Scientist: How does a nanobody grip a surface where exposed aromatic rings lie among loops and charged side chains? The target is a PF08922 domain protein from Leptospira.

Target sequence: MNSITIQFQATVWIYPGKGGWHFLTLPIKTSKEVRTILDKMPRSWGMVPVIAQIGVTNWNTSIFPEKNSIKYVLPLKADIRKKEKITVNQKIRVSITIQF

Starting nanobody: EVQLLESGGGEVQPGGSLRLSCAASGFTTDGSIMSWYRQAPGKQREWVSTINFLGATYYAESVKGRFTISRDNAKNTLYLQMSSLRAEDTAVYYCAKAPYDMESDGPFDPRFDYWGQGTLVTVKP

Colleague: It must cover those rings while satisfying their polar neighbours. Initially, its CDR2 and CDR3 loops lie against target Trp21, Phe23, Trp45 and Phe64, and CDR3 acids pair with target Lys77 and Arg81. Numbering is sequential along each chain, not by an antibody scheme. Every structure, gain, loss and tie here is computed rather than measured.

Scientist: Binder Met102, in CDR3, contacts target Trp21, Phe23 and Pro75. How does p.Met102Pro compare with the start in predicted affinity?

Colleague: It is predicted to bind far better, and becomes the best design so far. Proline keeps target Trp21 and Phe23 but loses Pro75. Among other shifts, binder Phe53 gains a backbone hydrogen bond to target Tyr15. Proline's ring may hold CDR3 in a favorable shape.

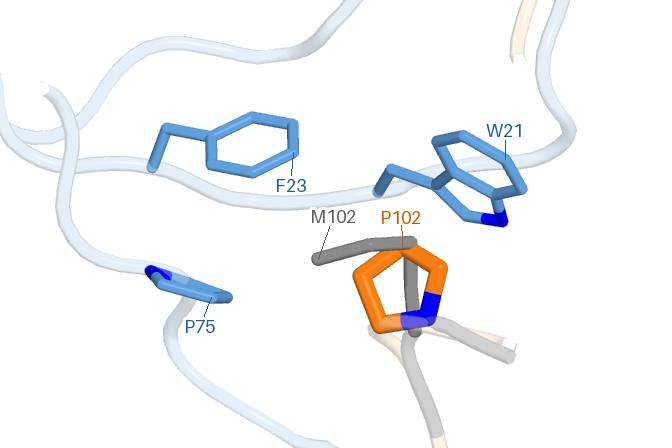
The p.Met102Pro edit, old side chain gray and new orange, with target Trp21, Phe23 and Pro75 in blue. These views use one predicted model apiece and draw its polar contacts as dashes; some don't hold up in repeat predictions, and the text doesn't count them.

Scientist: Binder Ser104 only grazes target Lys77. Does p.Ser104Gln weaken or strengthen the modelled grip?

Colleague: Neither; the predicted grip is essentially unchanged, so serine stays. Glutamine also just brushes that lysine, suggesting neither side chain contributes much.

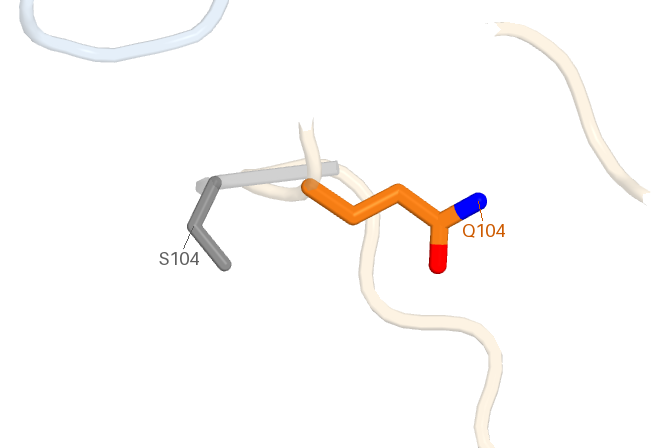
The p.Ser104Gln edit, with no target residue near enough to draw.

Scientist: Binder Phe53, in CDR2, rests on target Phe23 and Phe64, besides bonding to Tyr15. After p.Phe53Leu, does computed binding go down?

Colleague: Yes, predicted binding drops sharply. Leucine touches target Trp21 and Phe23, but loses Phe64 and the Tyr15 bond. Spanning this aromatic patch probably takes a broad, flat ring.

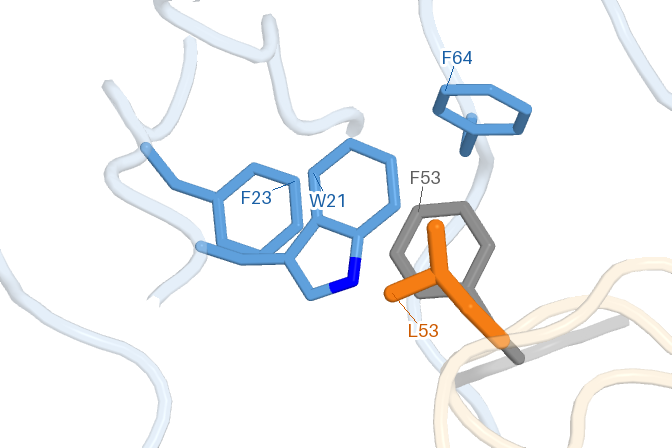
The p.Phe53Leu edit beside target Trp21, Phe23 and Phe64.

Scientist: Binder Gly106 skims target Asn60 and Thr61. Say whether p.Gly106Gln raises modelled binding.

Colleague: It doesn't; it lowers predicted binding. Glutamine only grazes target Asn60, and binder Phe112 leaves target Trp45. The loop may need glycine's backbone freedom.

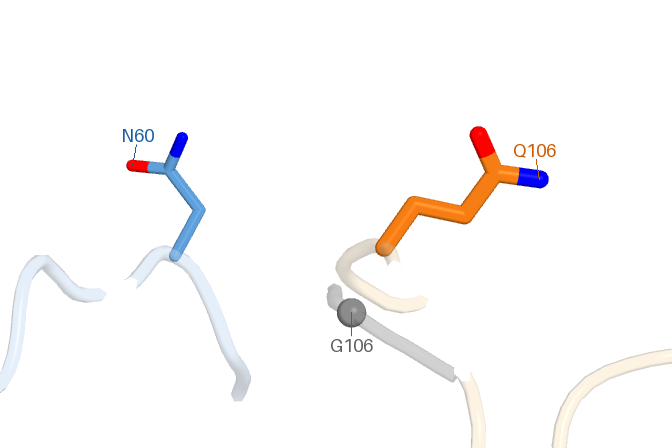
The p.Gly106Gln edit near target Asn60.

Scientist: Binder Glu103 forms a salt bridge with target Arg81, and touches target Ala78 and hydrogen-bonds to its backbone. Suppose p.Glu103Tyr were present. Would a poorer binder be expected?

Colleague: Yes, far poorer in the predictions. Tyrosine contacts target Trp21 and Lys77, and hydrogen-bonds to Arg81 and the Gly20 and His22 backbones. These apparently cannot replace a charge pair anchored on the target's helix.

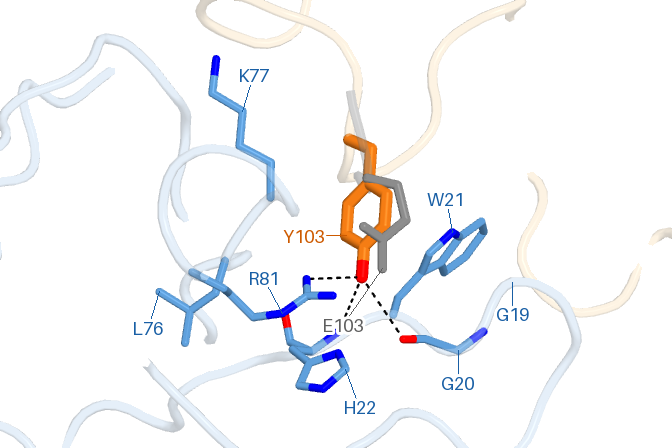
The p.Glu103Tyr edit among target Gly20, Trp21, His22, Lys77 and Arg81.

Scientist: Binder Pro102 sits against target Trp21 and Phe23. Would one expect p.Pro102Ile to bind less well than the best design so far?

Colleague: Yes, it is expected to bind far less well. Like methionine, isoleucine also reaches target Pro75, while binder Phe53 lacks its bond to target Tyr15. Proline's shape seems to matter more than extra reach.

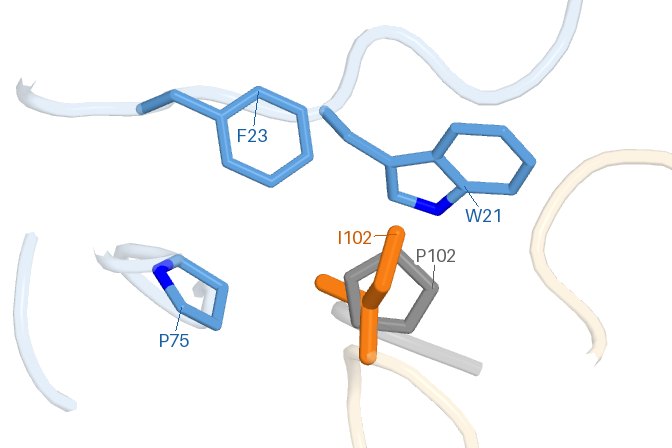
The p.Pro102Ile edit with target Trp21, Phe23 and Pro75.

Scientist: Binder Leu54, in CDR2, nestles among target Tyr15, Glu66 and Val73. How does the p.Leu54Trp mutant compare in computed affinity?

Colleague: It is predicted to fall far short. No reliable bound arrangement emerges, so contacts cannot explain why, though tryptophan may simply not fit.

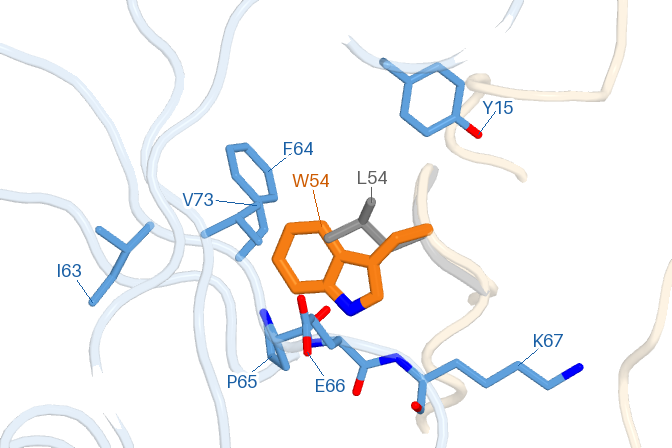
The p.Leu54Trp mutant laid onto the earlier design's pose, near target Tyr15, Phe64, Glu66 and Val73.

Scientist: Binder Pro107 lies on target strand residues Asn60 and Thr61. Does p.Pro107Gln loosen or tighten the modelled grip?

Colleague: Neither, by prediction, so proline stays. Glutamine adds target Pro49 and a backbone hydrogen bond with Asn60, but binder Glu103 loses its bond to target Ala78, and binder Phe108 leaves target Trp45. The changes may cancel.

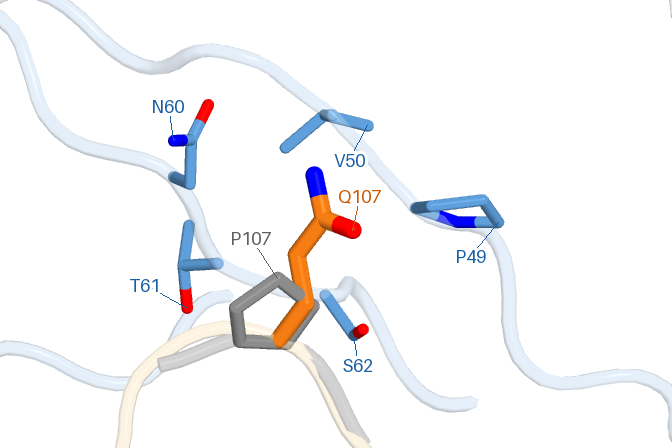
The p.Pro107Gln edit beside target Pro49, Asn60 and Thr61.

Scientist: Back at binder Leu54, against target Tyr15, Glu66 and Val73, does predicted binding fall after p.Leu54Gln?

Colleague: Yes, computed binding falls steeply. The mutant's placement is too uncertain to read contacts, but a polar amide plausibly suits that ring and valine less well than leucine does.

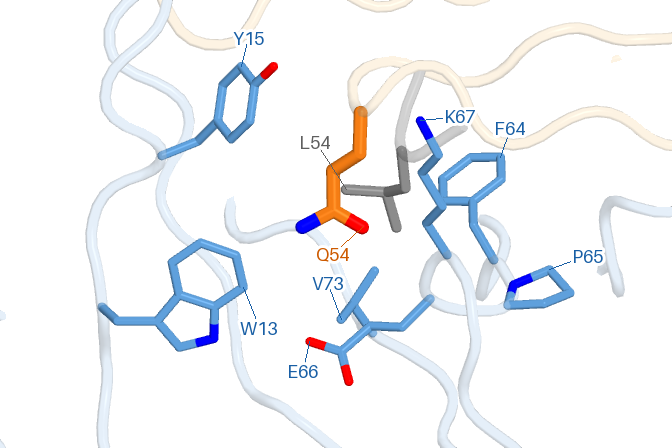
The p.Leu54Gln edit with target Tyr15, Glu66 and Val73.

Scientist: Binder Tyr58, in CDR2, covers target Trp45, Gly46, Met47 and Pro65. Say whether p.Tyr58Phe raises computed binding.

Colleague: It does in the predictions, and joins Pro102 in the best design so far. The ring keeps those contacts except Met47. Perhaps the hydroxyl costs something to strip of water in this largely nonpolar spot.

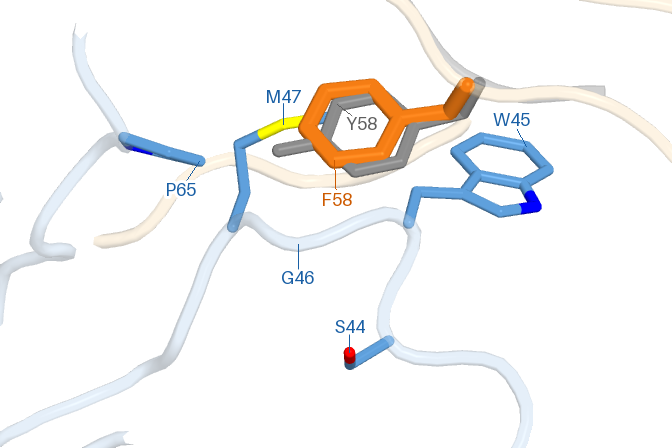
The p.Tyr58Phe edit against target Trp45, Gly46, Met47 and Pro65.

Scientist: Binder Gly31, in CDR1, hydrogen-bonds through its backbone to target Tyr15. With p.Gly31Ala present, would a poorer binder be expected?

Colleague: Yes, it is predicted to be poorer. Alanine touches target Trp21, but both this position and binder Asp30 lose their bonds to target Tyr15. The added methyl probably displaces the loop.

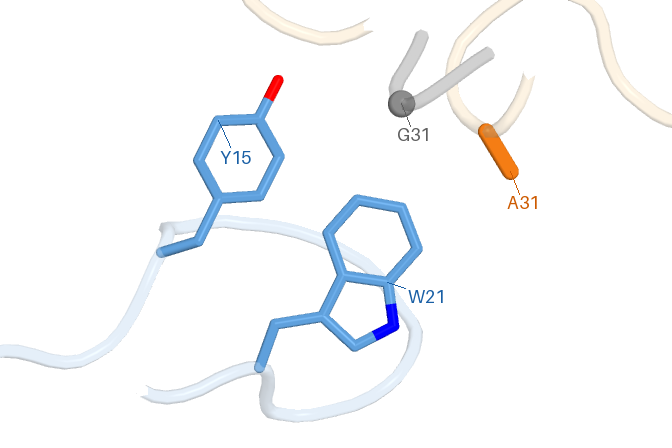
The p.Gly31Ala edit near target Tyr15 and Trp21.

Scientist: Binder Gly106 still lightly meets target Asn60 and Thr61. Is the p.Gly106Arg mutant expected to bind less well?

Colleague: Yes, its predicted binding is weaker. Arginine finds no lasting partner, and binder Pro107 loses target Asn60. As with glutamine, adding a side chain seems to disturb the loop.

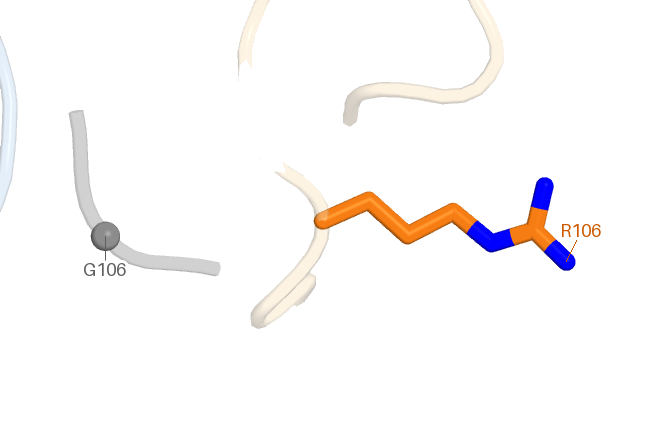
The p.Gly106Arg edit, with the old binder laid onto the new pose and no target residue near enough to draw.

Scientist: Binder Pro107 contacts target Asn60 and Thr61. With binder Phe58 now present, how does p.Pro107Gln compare with the best design so far?

Colleague: Their predicted affinities match closely, and proline again stays. Glutamine keeps both contacts and adds target Pro49, so the position appears to tolerate either residue.

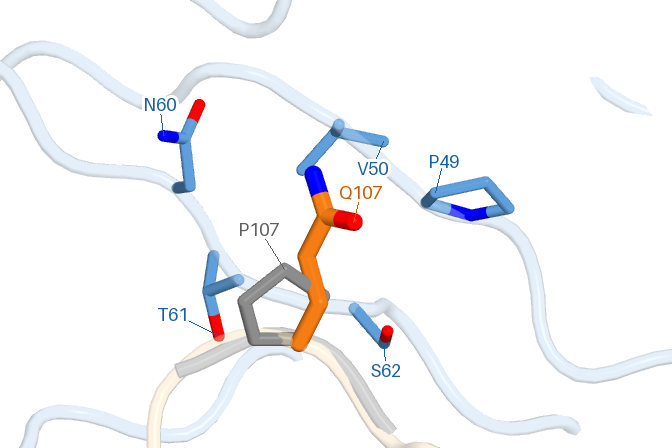
The p.Pro107Gln edit with target Pro49, Val50, Asn60, Thr61 and Ser62.

Scientist: Binder Leu54 now touches target Phe64 as well as Tyr15, Glu66 and Val73. Does p.Leu54Lys weaken or strengthen the modelled grip?

Colleague: It greatly weakens the predicted grip, and leaves no trustworthy pose to inspect. Lysine could in principle pair with target Glu66, but burying a charge among the other neighbours likely costs more.

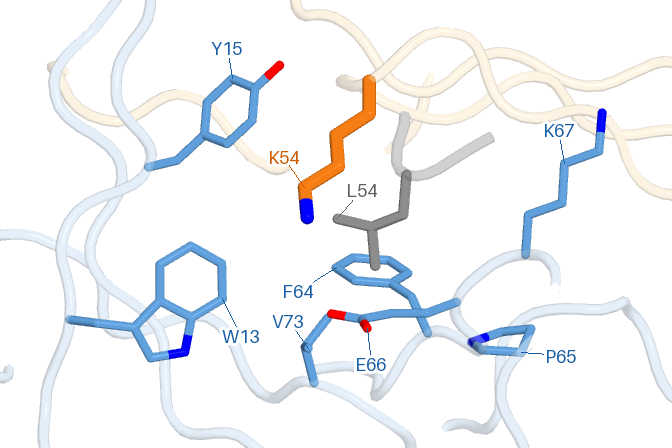
The p.Leu54Lys edit among target Tyr15, Phe64, Glu66 and Val73.

Scientist: Binder Pro110, in CDR3, leans on target Trp45. After p.Pro110Gly, does computed binding go down?

Colleague: No, predicted binding goes up instead, and the edit is carried forward. Glycine hardly reaches that tryptophan, while binder Glu103 gains contact with target Ala78. A freer backbone may let the loop settle, though the contacts alone don't establish that.

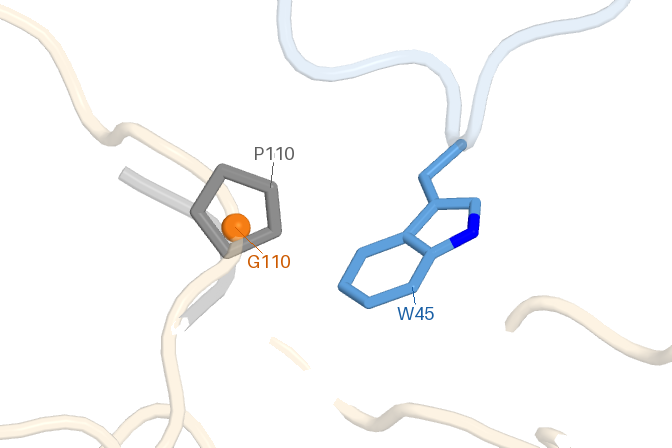
The p.Pro110Gly edit beside target Trp45.

Scientist: Binder Leu54 retains target Tyr15, Phe64, Glu66 and Val73. Say whether p.Leu54Tyr raises predicted binding.

Colleague: It doesn't; modelled binding is far lower. Tyrosine adds target Trp13 and a hydrogen bond to Glu66, but loses Phe64. Together with tryptophan, glutamine and lysine, this suggests the site needs both leucine's size and its nonpolar character.

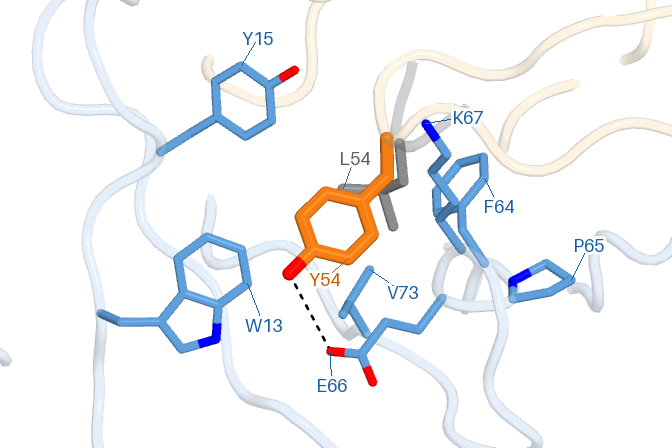
The p.Leu54Tyr edit with target Trp13, Tyr15, Phe64, Glu66 and Val73.

Scientist: Binder Asp105 only brushes target Lys77. Suppose p.Asp105Gly were present. Would a poorer binder be expected?

Colleague: Yes, poorer by prediction. Glycine remains marginal to that lysine, and binder Leu54 loses target Phe64. The local contacts explain little; lost charge attraction or a slacker loop could be responsible.

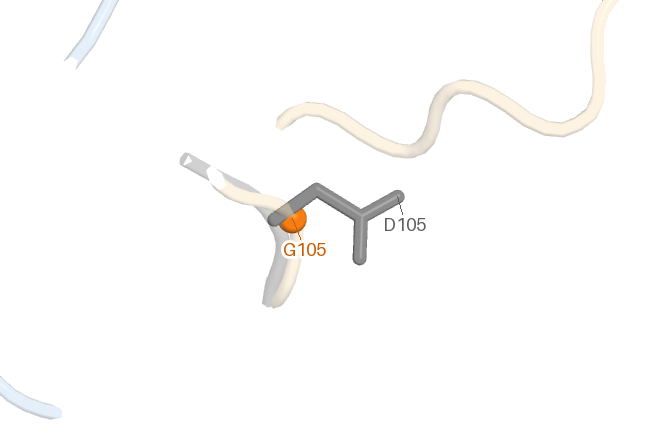
The p.Asp105Gly edit, with no target residue close enough to show.

Scientist: Which design ranks highest overall?

Colleague: The one carrying p.Tyr58Phe + p.Met102Pro + p.Pro110Gly, predicted to bind far better than the start, with a confidently modelled interface.

Final sequence: EVQLLESGGGEVQPGGSLRLSCAASGFTTDGSIMSWYRQAPGKQREWVSTINFLGATFYAESVKGRFTISRDNAKNTLYLQMSSLRAEDTAVYYCAKAPYDPESDGPFDGRFDYWGQGTLVTVKP

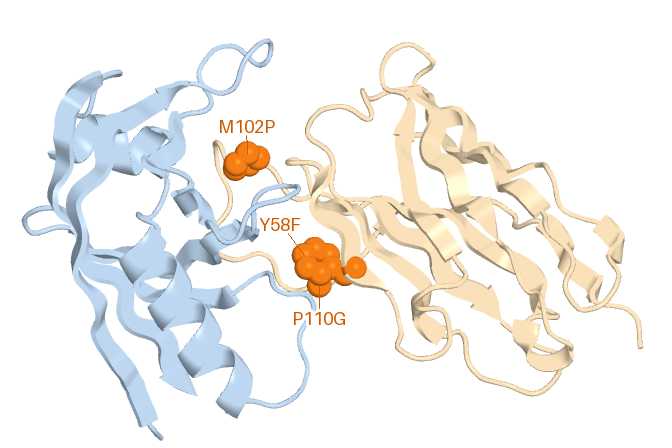
The whole final complex, target pale blue and binder pale orange, with side chains that differ from the start as orange spheres.

Scientist: What does this target want from a binder?

Colleague: The predictions favor closely fitted nonpolar side chains: binder Phe53 on target Phe23 and Phe64, binder Leu54 by target Tyr15 and Val73, and binder Pro102 on target Trp21 and Phe23. Binder Phe58 and Phe108 cover target Trp45 and Met47, though no mutant tests Phe108. The polar anchors are binder Glu103, paired with target Arg81, and hydrogen bonds to target Tyr15.

Within the binder, the predictions also favor glycine at 31, 106 and 110 and aspartate at 105, while tolerating glutamine at 104 and 107. They disfavor bulky, polar or charged replacements at 54, and giving up the aromatic ring at 53, the proline at 102 or the acid at 103, even when the substitute makes new contacts.